Mutations of a minibinder against a Bacteroidota TIR domain-containing protein

A tryptophan, flanked by hydrophobic side chains on a largely helical surface, is the most distinctive residue of this site on a TIR domain-containing protein from Bacteroidota. The binder is a 76-residue minibinder. All structures and binding changes described here are computational predictions, not experimental observations.

Target sequence: MLSERPIFISHSSKDEKIVTPFVEKILNIGLGISRDRIFYSSAKDTGPKSGSDFKDSIKSKIIGSAAVIQVITQNYKQSEVCLNEMGAAWVLSDKVICFILEPVTFETIGFIHNTTQLLKLNSADDLFQFQDDHPELYENRRISQSNFNKQVKSFIRILNRNHLKPLNSALSLSE

Starting binder sequence: MKAKYDKFIWKFLLYALEFFESNNVPFSKEEWKKQKKLLEENKPSFDNGDEEALKVFIFVMEFLLKAKKKLKEQKR

Predicted starting complex, target first:
Amino acid sequence: MLSERPIFISHSSKDEKIVTPFVEKILNIGLGISRDRIFYSSAKDTGPKSGSDFKDSIKSKIIGSAAVIQVITQNYKQSEVCLNEMGAAWVLSDKVICFILEPVTFETIGFIHNTTQLLKLNSADDLFQFQDDHPELYENRRISQSNFNKQVKSFIRILNRNHLKPLNSALSLSE
Amino acid sequence: MKAKYDKFIWKFLLYALEFFESNNVPFSKEEWKKQKKLLEENKPSFDNGDEEALKVFIFVMEFLLKAKKKLKEQKR
Repeated sequence: MLSERPIFISHSSKDEKIVTPFVEKILNIGLGISRDRIFYSSAKDTGPKSGSDFKDSIKSKIIGSAAVIQVITQNYKQSEVCLNEMGAAWVLSDKVICFILEPVTFETIGFIHNTTQLLKLNSADDLFQFQDDHPELYENRRISQSNFNKQVKSFIRILNRNHLKPLNSALSLSE
Repeated sequence: MKAKYDKFIWKFLLYALEFFESNNVPFSKEEWKKQKKLLEENKPSFDNGDEEALKVFIFVMEFLLKAKKKLKEQKR
């Protein structure tokens, strides 16, 4: 029963300002997914100590989940914990959904596309595609399309303010 | 700009291989070791952005896709 199983969010601990509004506006308010079903990557930091216990912990979180949602940012790419979660999810999960955020592009991760849906986090069309492609994650909910549209617009405004505008300014200065 | 090959893809492939190897399915441990060795031997080429690294990625990715398909058949 996928609508009752947890949804695992794989993300860098440095991306809370991105992930928190995504969970609140898109998953919870927009799609009616209970926050009780949404579980975050709990590994904090330092990457694996190399060992089966770390890999077994990741495995147990993924196997129980209805979906693994990955928020792929530059911070994500630099996290050994996140990259282990990405590898394990690709192996074990039947439903892996990757949301990428600038400056990450499809070109850099397209090779894993075969069984992993790749979507742009800063794209209303791709957030609607996510809704359309995964009804089983919220199938016991009546969705207001007007409300979901409002939440998508609100989320993208937050991304632009908190991530894309600062990123664009930083890129201009480094150039 | 940086090289067009994103270096985290190599780590993704390595960790997926390691996860398969540690679970000893669906191929033999020796087969997984061969794939891992191939990936590790070509890390300098990947770090340099060489086209040969792309060929290795495709080869290892195809092997991983076969393994994933076979693993799904076994778990049913």

The binder's first helix lies along the target's Leu83, Met86, Gly87, Trp90 and Val91, a stretch bordered by the charged Lys55, Lys59, Lys77 and Glu80. Its third helix covers the target's Trp90 and Phe111. Each step mutates the parent sequence, meaning the best design so far, and is compared with it.

Step 1, Lys11Glu/Ala16Val in the first helix, comes out behind in the prediction and is dropped. Binder Lys11 forms a salt bridge with target Glu80, which glutamate cannot keep. Val16 adds contact with target Trp90, while binder Glu18 loses its bridge to Lys55. The lost charge pairs are a plausible cause, although the larger residue at position 16 may contribute.

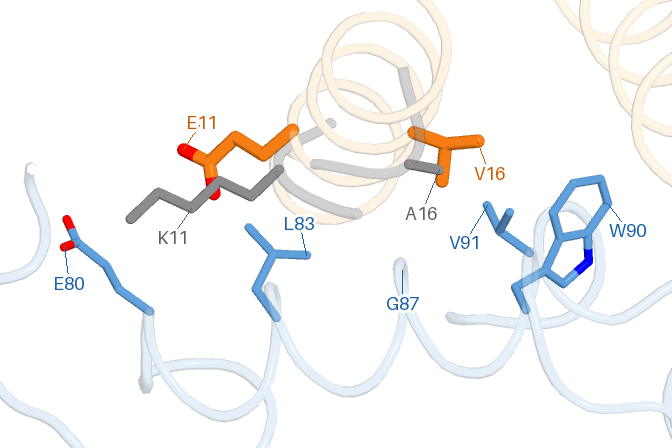
Lys11Glu/Ala16Val near target Glu80, Gly87 and Trp90, with old side chains gray, new ones orange and target residues blue. Dashes in these pictures mark polar contacts in a single prediction; a bond that most other predictions lack is treated as absent in the text.

Step 2 makes Leu54Met/Leu64Trp in the third helix and comes out level, so the parent sequence stays. Met54 reaches target Phe111, which leucine only grazes, and Trp64 rests on target Trp90 as its predecessor does. The added bulk brings no predicted benefit.

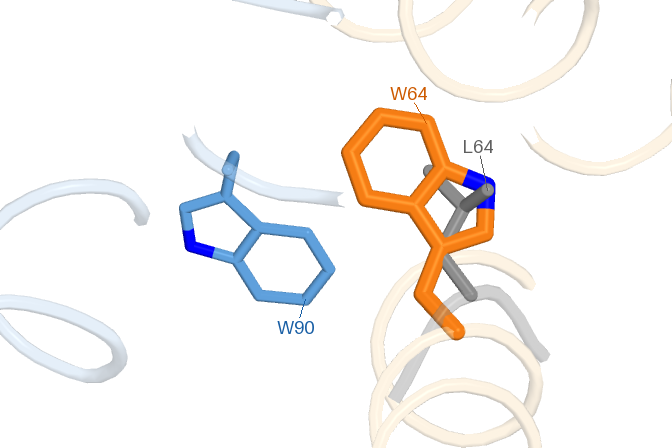
Leu64Trp beside target Trp90.

With Tyr5Glu/Phe20Leu in the first helix, step 3 comes out far ahead in the prediction and becomes the parent sequence. Tyr5 has no stable partner, whereas Glu5 forms a salt bridge with target Lys77, taking over from binder Asp6, and a hydrogen bond with target Thr108. Leu20 retains the contact with target Val91, and binder Phe8 gains Ile112. A carboxylate suits the neighboring amine and hydroxyl and may anchor this end of the helix, but the effects of the two mutations are not separated.

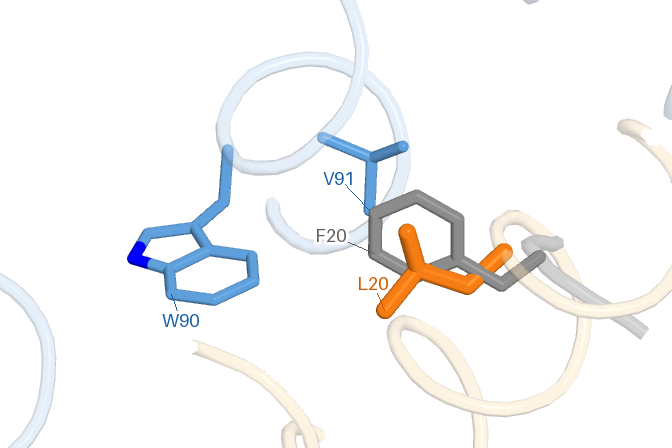
Phe20Leu beside target Trp90 and Val91.

Step 4, Phe19Thr/Ser22Glu in the first helix, falls far behind in the prediction and is discarded. The Phe19 ring spans target Lys55, Lys59, Asn84, Ala88 and Val91, while threonine reaches only Ala88, Val91 and Leu92. Glu22 trades serine's hydrogen bond to target Lys59 for a salt bridge with Lys55. Losing hold of Lys59, along with packing on target Phe111 and Ile112 elsewhere, may account for the drop.

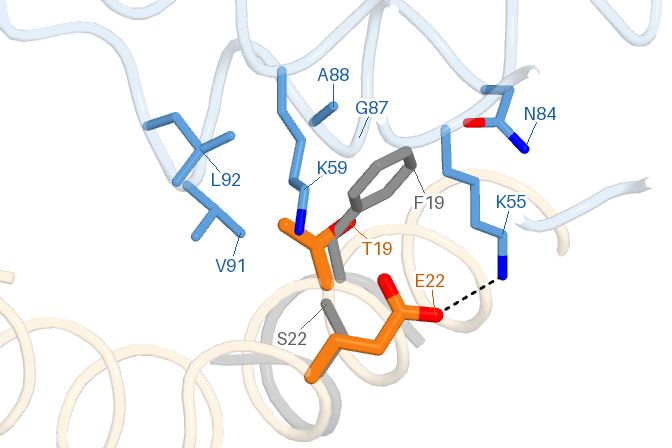
Phe19Thr/Ser22Glu among target Lys55, Lys59, Ala88 and Val91.

Step 5 pairs a first-helix and a third-helix mutation, Tyr15Glu/Met61Phe, and comes out far behind the parent sequence, which is retained. Tyr15 donates a hydrogen bond to target Glu80 and lies against Leu83. Glutamate gives up both and places a negative charge beside Glu80. Phe61 touches the same target residues as methionine, so repulsion and lost packing at position 15 are the likelier explanation.

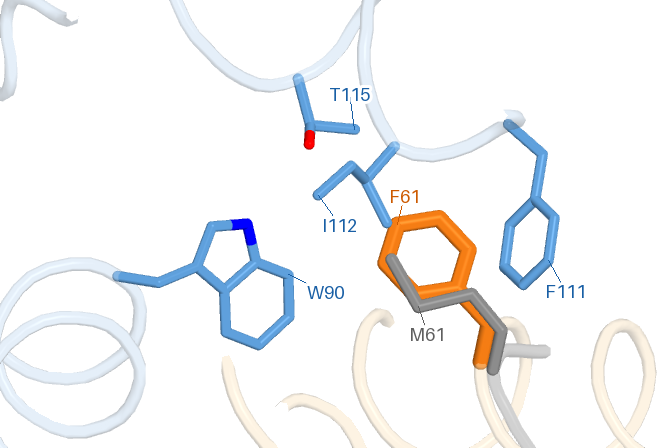
Met61Phe near target Trp90, Phe111 and Ile112.

The prediction is essentially unchanged by step 6, Leu20Met/Leu65Ala, and neither mutation is kept. Met20 still meets target Val91, though binder Phe19 loses that contact, and Ala65 in the third helix largely withdraws from target Trp90. Leucine therefore appears dispensable at position 65, at least in this pairing.

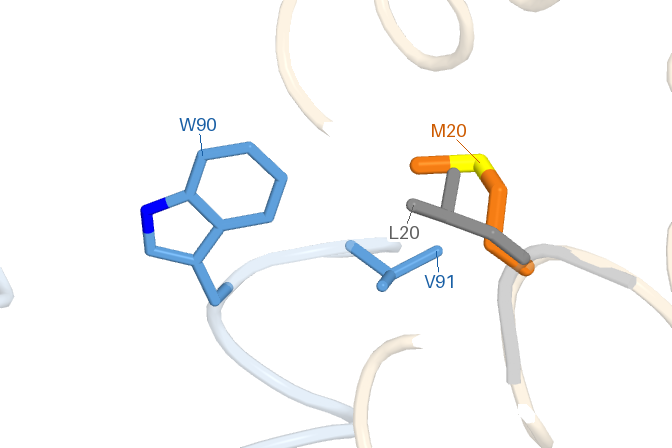
Leu20Met beside target Trp90 and Val91.

Phe12Leu/Leu54Met, step 7, comes out far behind in the prediction and is dropped. From the middle of the first helix, Phe12 covers target Met86, Gly87, Trp90 and Ile112, and leucine no longer reaches Gly87 or Trp90. Glycine leaves room on a helix surface that a flat ring can fill. Met54 again meets target Phe111 and was tolerated in step 2, which points to the missing ring as the main cost.

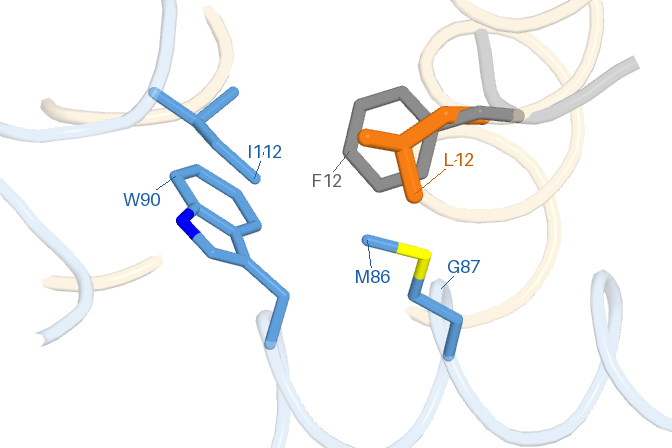
Phe12Leu among target Met86, Gly87, Trp90 and Ile112.

Step 8 introduces Phe8Asp/Glu18Val in the first helix and lands far behind, leaving the parent sequence in place. The variant cannot be placed reliably on the target, so its contacts are unknown. In the parent sequence, Phe8 sits in a largely hydrophobic pocket that includes target Leu83, Met86, Ile109 and Ile112, and Glu18 pairs with target Lys55. Burying aspartate there is probably costly, and valine cannot form the salt bridge.

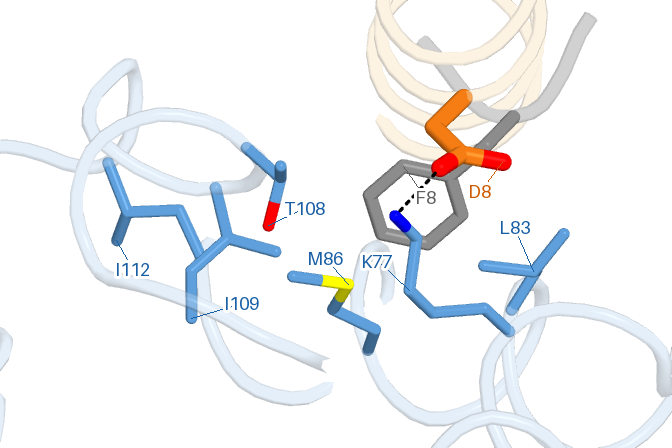
Phe8Asp with target Leu83, Met86, Ile109 and Ile112.

In step 9, Asn23Glu/Phe57Lys comes out ahead in the prediction, and both mutations are carried forward. Asn23, late in the first helix, only brushes target Lys59 and Leu92, whereas Glu23 forms a salt bridge with the former and rests against the latter. In the third helix, Lys57 settles against target Phe111 as binder Ile58 loses that contact. The new charge pair is a reasonable explanation, though Lys57 may share the credit.

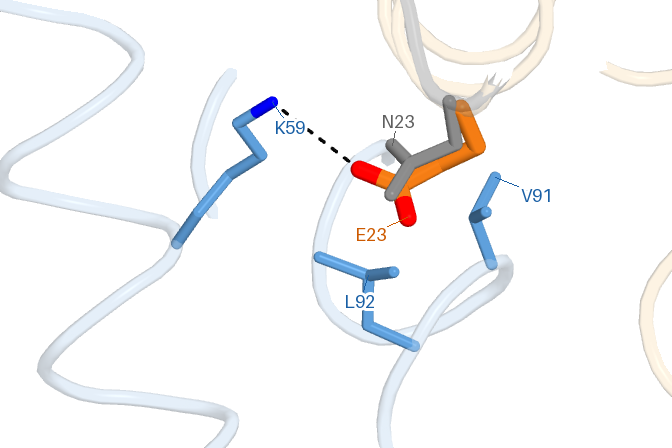
Asn23Glu near target Lys59, Val91 and Leu92.

Step 10, Phe19Tyr/Lys57Asn, ties with the parent sequence and is not adopted. Tyr19 preserves the ring's packing and adds a hydrogen bond to target Asn84, while Asn57 lets go of target Phe111. Either the changes offset each other or neither matters much.

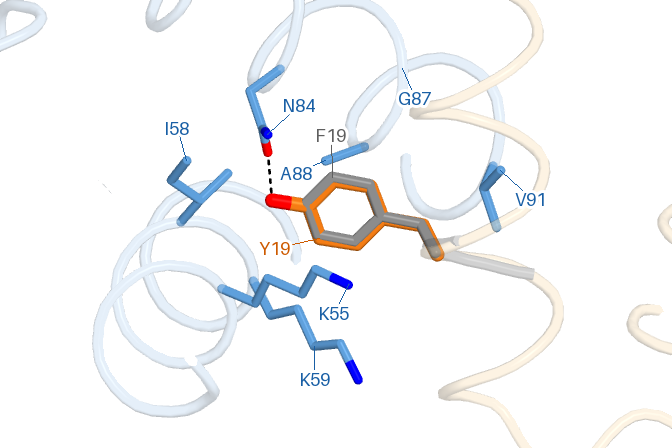
Phe19Tyr among target Lys55, Lys59, Asn84 and Ala88.

Phe19Thr/Lys57Arg, in step 11, comes out level in the prediction, and the parent sequence stands. Thr19 exchanges the ring's broad coverage for a hydrogen bond to target Lys55 and packing on Ala88, Val91 and Leu92. Arg57 scarcely reaches target Phe111. The ring at position 19 is thus not always needed, despite step 4. One possibility is that binder Glu23 now secures target Lys59 without it.

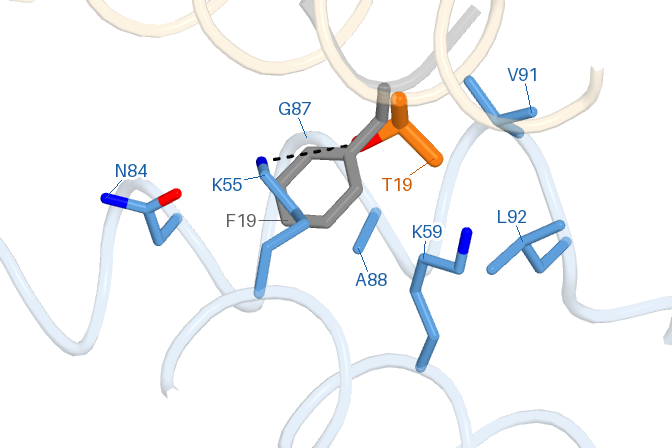
Phe19Thr among target Lys55, Ala88, Val91 and Leu92.

Step 12 makes Ser22Glu/Ile58Lys, which moves ahead in the prediction and becomes the parent sequence. Glu22 replaces the hydrogen bond to target Lys59 with a salt bridge, despite lying near the like charge of target Asp56. Binder position 58, in the third helix, only skims target Phe111 before and after. Glu22 paired with Lys55 in step 4, so its value may depend on its neighbors, and a contribution from Lys58 cannot be excluded.

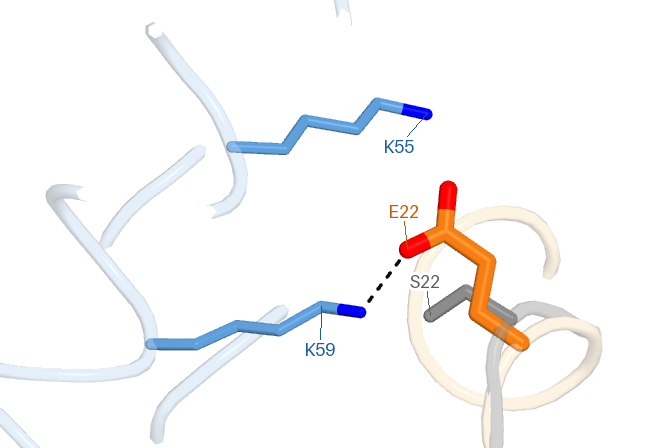
Ser22Glu near target Lys55 and Lys59.

Met61Glu/Leu71Phe, both in the third helix, puts step 13 behind in the prediction and is discarded. Glu61 stays against target Phe111, and Phe71 gains packing on target Val91 and Leu92. Elsewhere, binder Glu5 loses its hydrogen bond to Thr108 and binder Phe8 loses Ile112. These losses, or the cost of holding a carboxylate against a nonpolar ring, may outweigh the added packing.

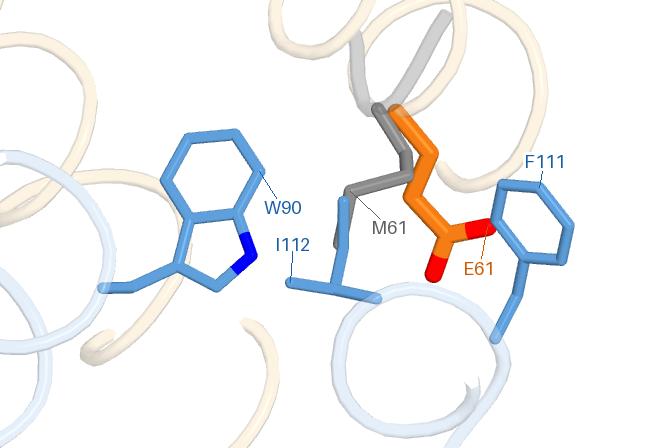
Met61Glu near target Trp90, Phe111 and Ile112.

Step 14, Lys11Glu/Ala16Arg, comes out far behind and is not kept. No dependable bound arrangement is predicted, so only the old contacts offer a guide. The charge reversal again removes the lysine that pairs with target Glu80, and Ala16 lies close to target Gly87, Trp90 and Val91, where arginine probably lacks room. The deficit is larger than in step 1, which is consistent with crowding, although the parent sequences differ.

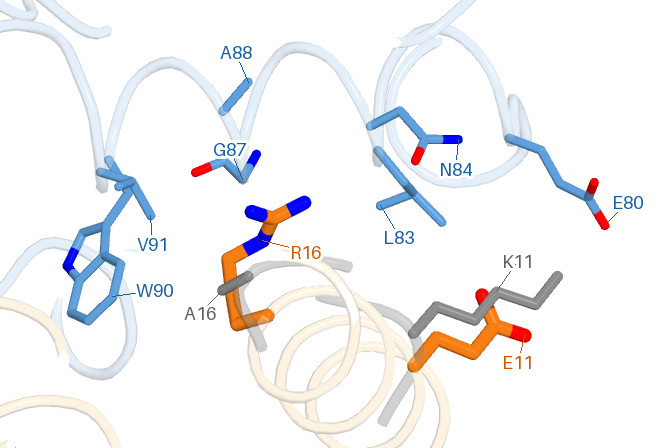
Lys11Glu/Ala16Arg with target Glu80, Gly87, Trp90 and Val91.

For Glu22Asp/Asn48Gln, step 15, the prediction is about even, and the parent sequence is unchanged. Asp22 keeps the salt bridge to target Lys59 and avoids target Asp56, but binder Glu23 loses its own bridge, a possible trade-off. Position 48, in the second helix, makes no lasting target contact with either side chain.

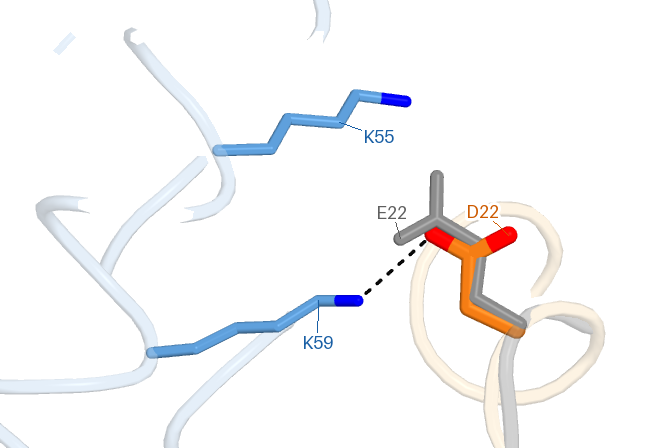
Glu22Asp near target Lys55 and Lys59.

Step 16 introduces Phe12Met/Leu20Ile, comes out behind in the prediction and is dropped. Met12 keeps target Met86 and Gly87 and reaches Phe111, but gives up Trp90 and Ile112. Ile20 meets target Val91 as leucine does. As in step 7, a nonaromatic residue at position 12 loses the tryptophan, suggesting that hydrophobicity alone is insufficient there.

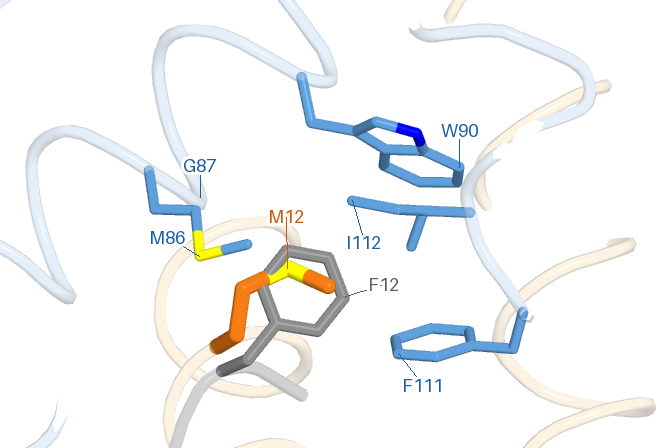
Phe12Met among target Met86, Gly87, Trp90 and Phe111.

With Lys11Arg/Ala16Leu, step 17 falls far behind in the prediction and is set aside. Arg11 preserves the salt bridge with target Glu80, and Leu16 presses on target Gly87 and Trp90. Binder Tyr15 loses target Glu80 and Leu83 and instead engages Gly87 and the backbone of Asn84. Leucine may be wedging the helix out of position. Every enlargement of Ala16 accompanies a setback, though always alongside a mutation of Lys11.

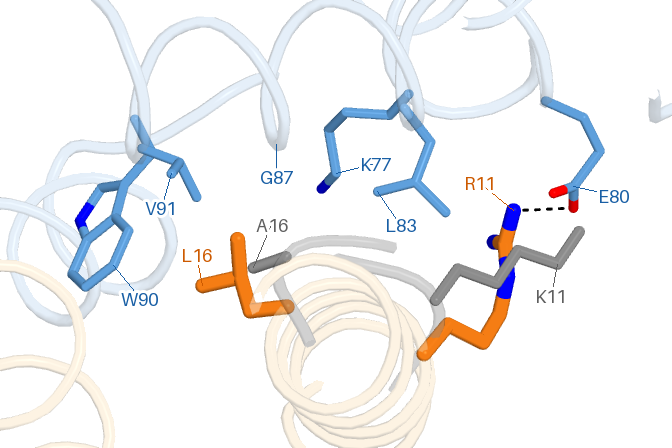
Lys11Arg/Ala16Leu near target Glu80, Leu83, Gly87 and Trp90.

The best design overall is that of step 12, which carries Tyr5Glu/Phe20Leu/Ser22Glu/Asn23Glu/Phe57Lys/Ile58Lys. It comes out far ahead of the starting design, with a confidently predicted interface.

Final binder sequence: MKAKEDKFIWKFLLYALEFLEEENVPFSKEEWKKQKKLLEENKPSFDNGDEEALKVKKFVMEFLLKAKKKLKEQKR

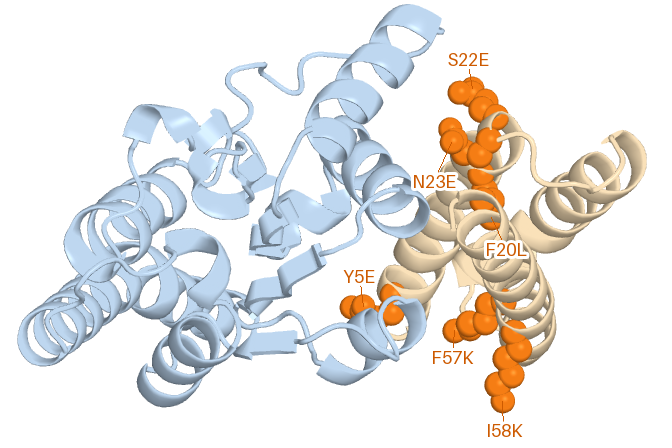
The final complex, with the target pale blue, the binder pale orange and side chains that differ from the start as orange spheres.

The predictions favor a binder whose first helix carries the interface with aromatic side chains: Phe8 in the pocket around target Leu83, Met86 and Ile112, Phe12 across target Gly87 and Trp90, and Tyr15 hydrogen-bonded to target Glu80. Around this core they favor complementary charges, with binder Glu5 facing Lys77, Lys11 facing Glu80, Glu18 facing Lys55, and Glu22 and Glu23 facing Lys59. Binder position 19 is more permissive, depending on its neighbors, and leucine or methionine suits position 20. The third helix covers target Trp90 and Phe111 through Lys57, Met61, Leu64, Leu65 and Lys68, with no evident reward for extra bulk.

Because the mutations come in pairs, these preferences for single positions remain inferences. On that footing, the predictions favor keeping position 16 small and the ring at position 12 intact, and avoiding acidic residues at positions 8 and 61, which meet nonpolar surface, and at positions 11 and 15, which face target Glu80.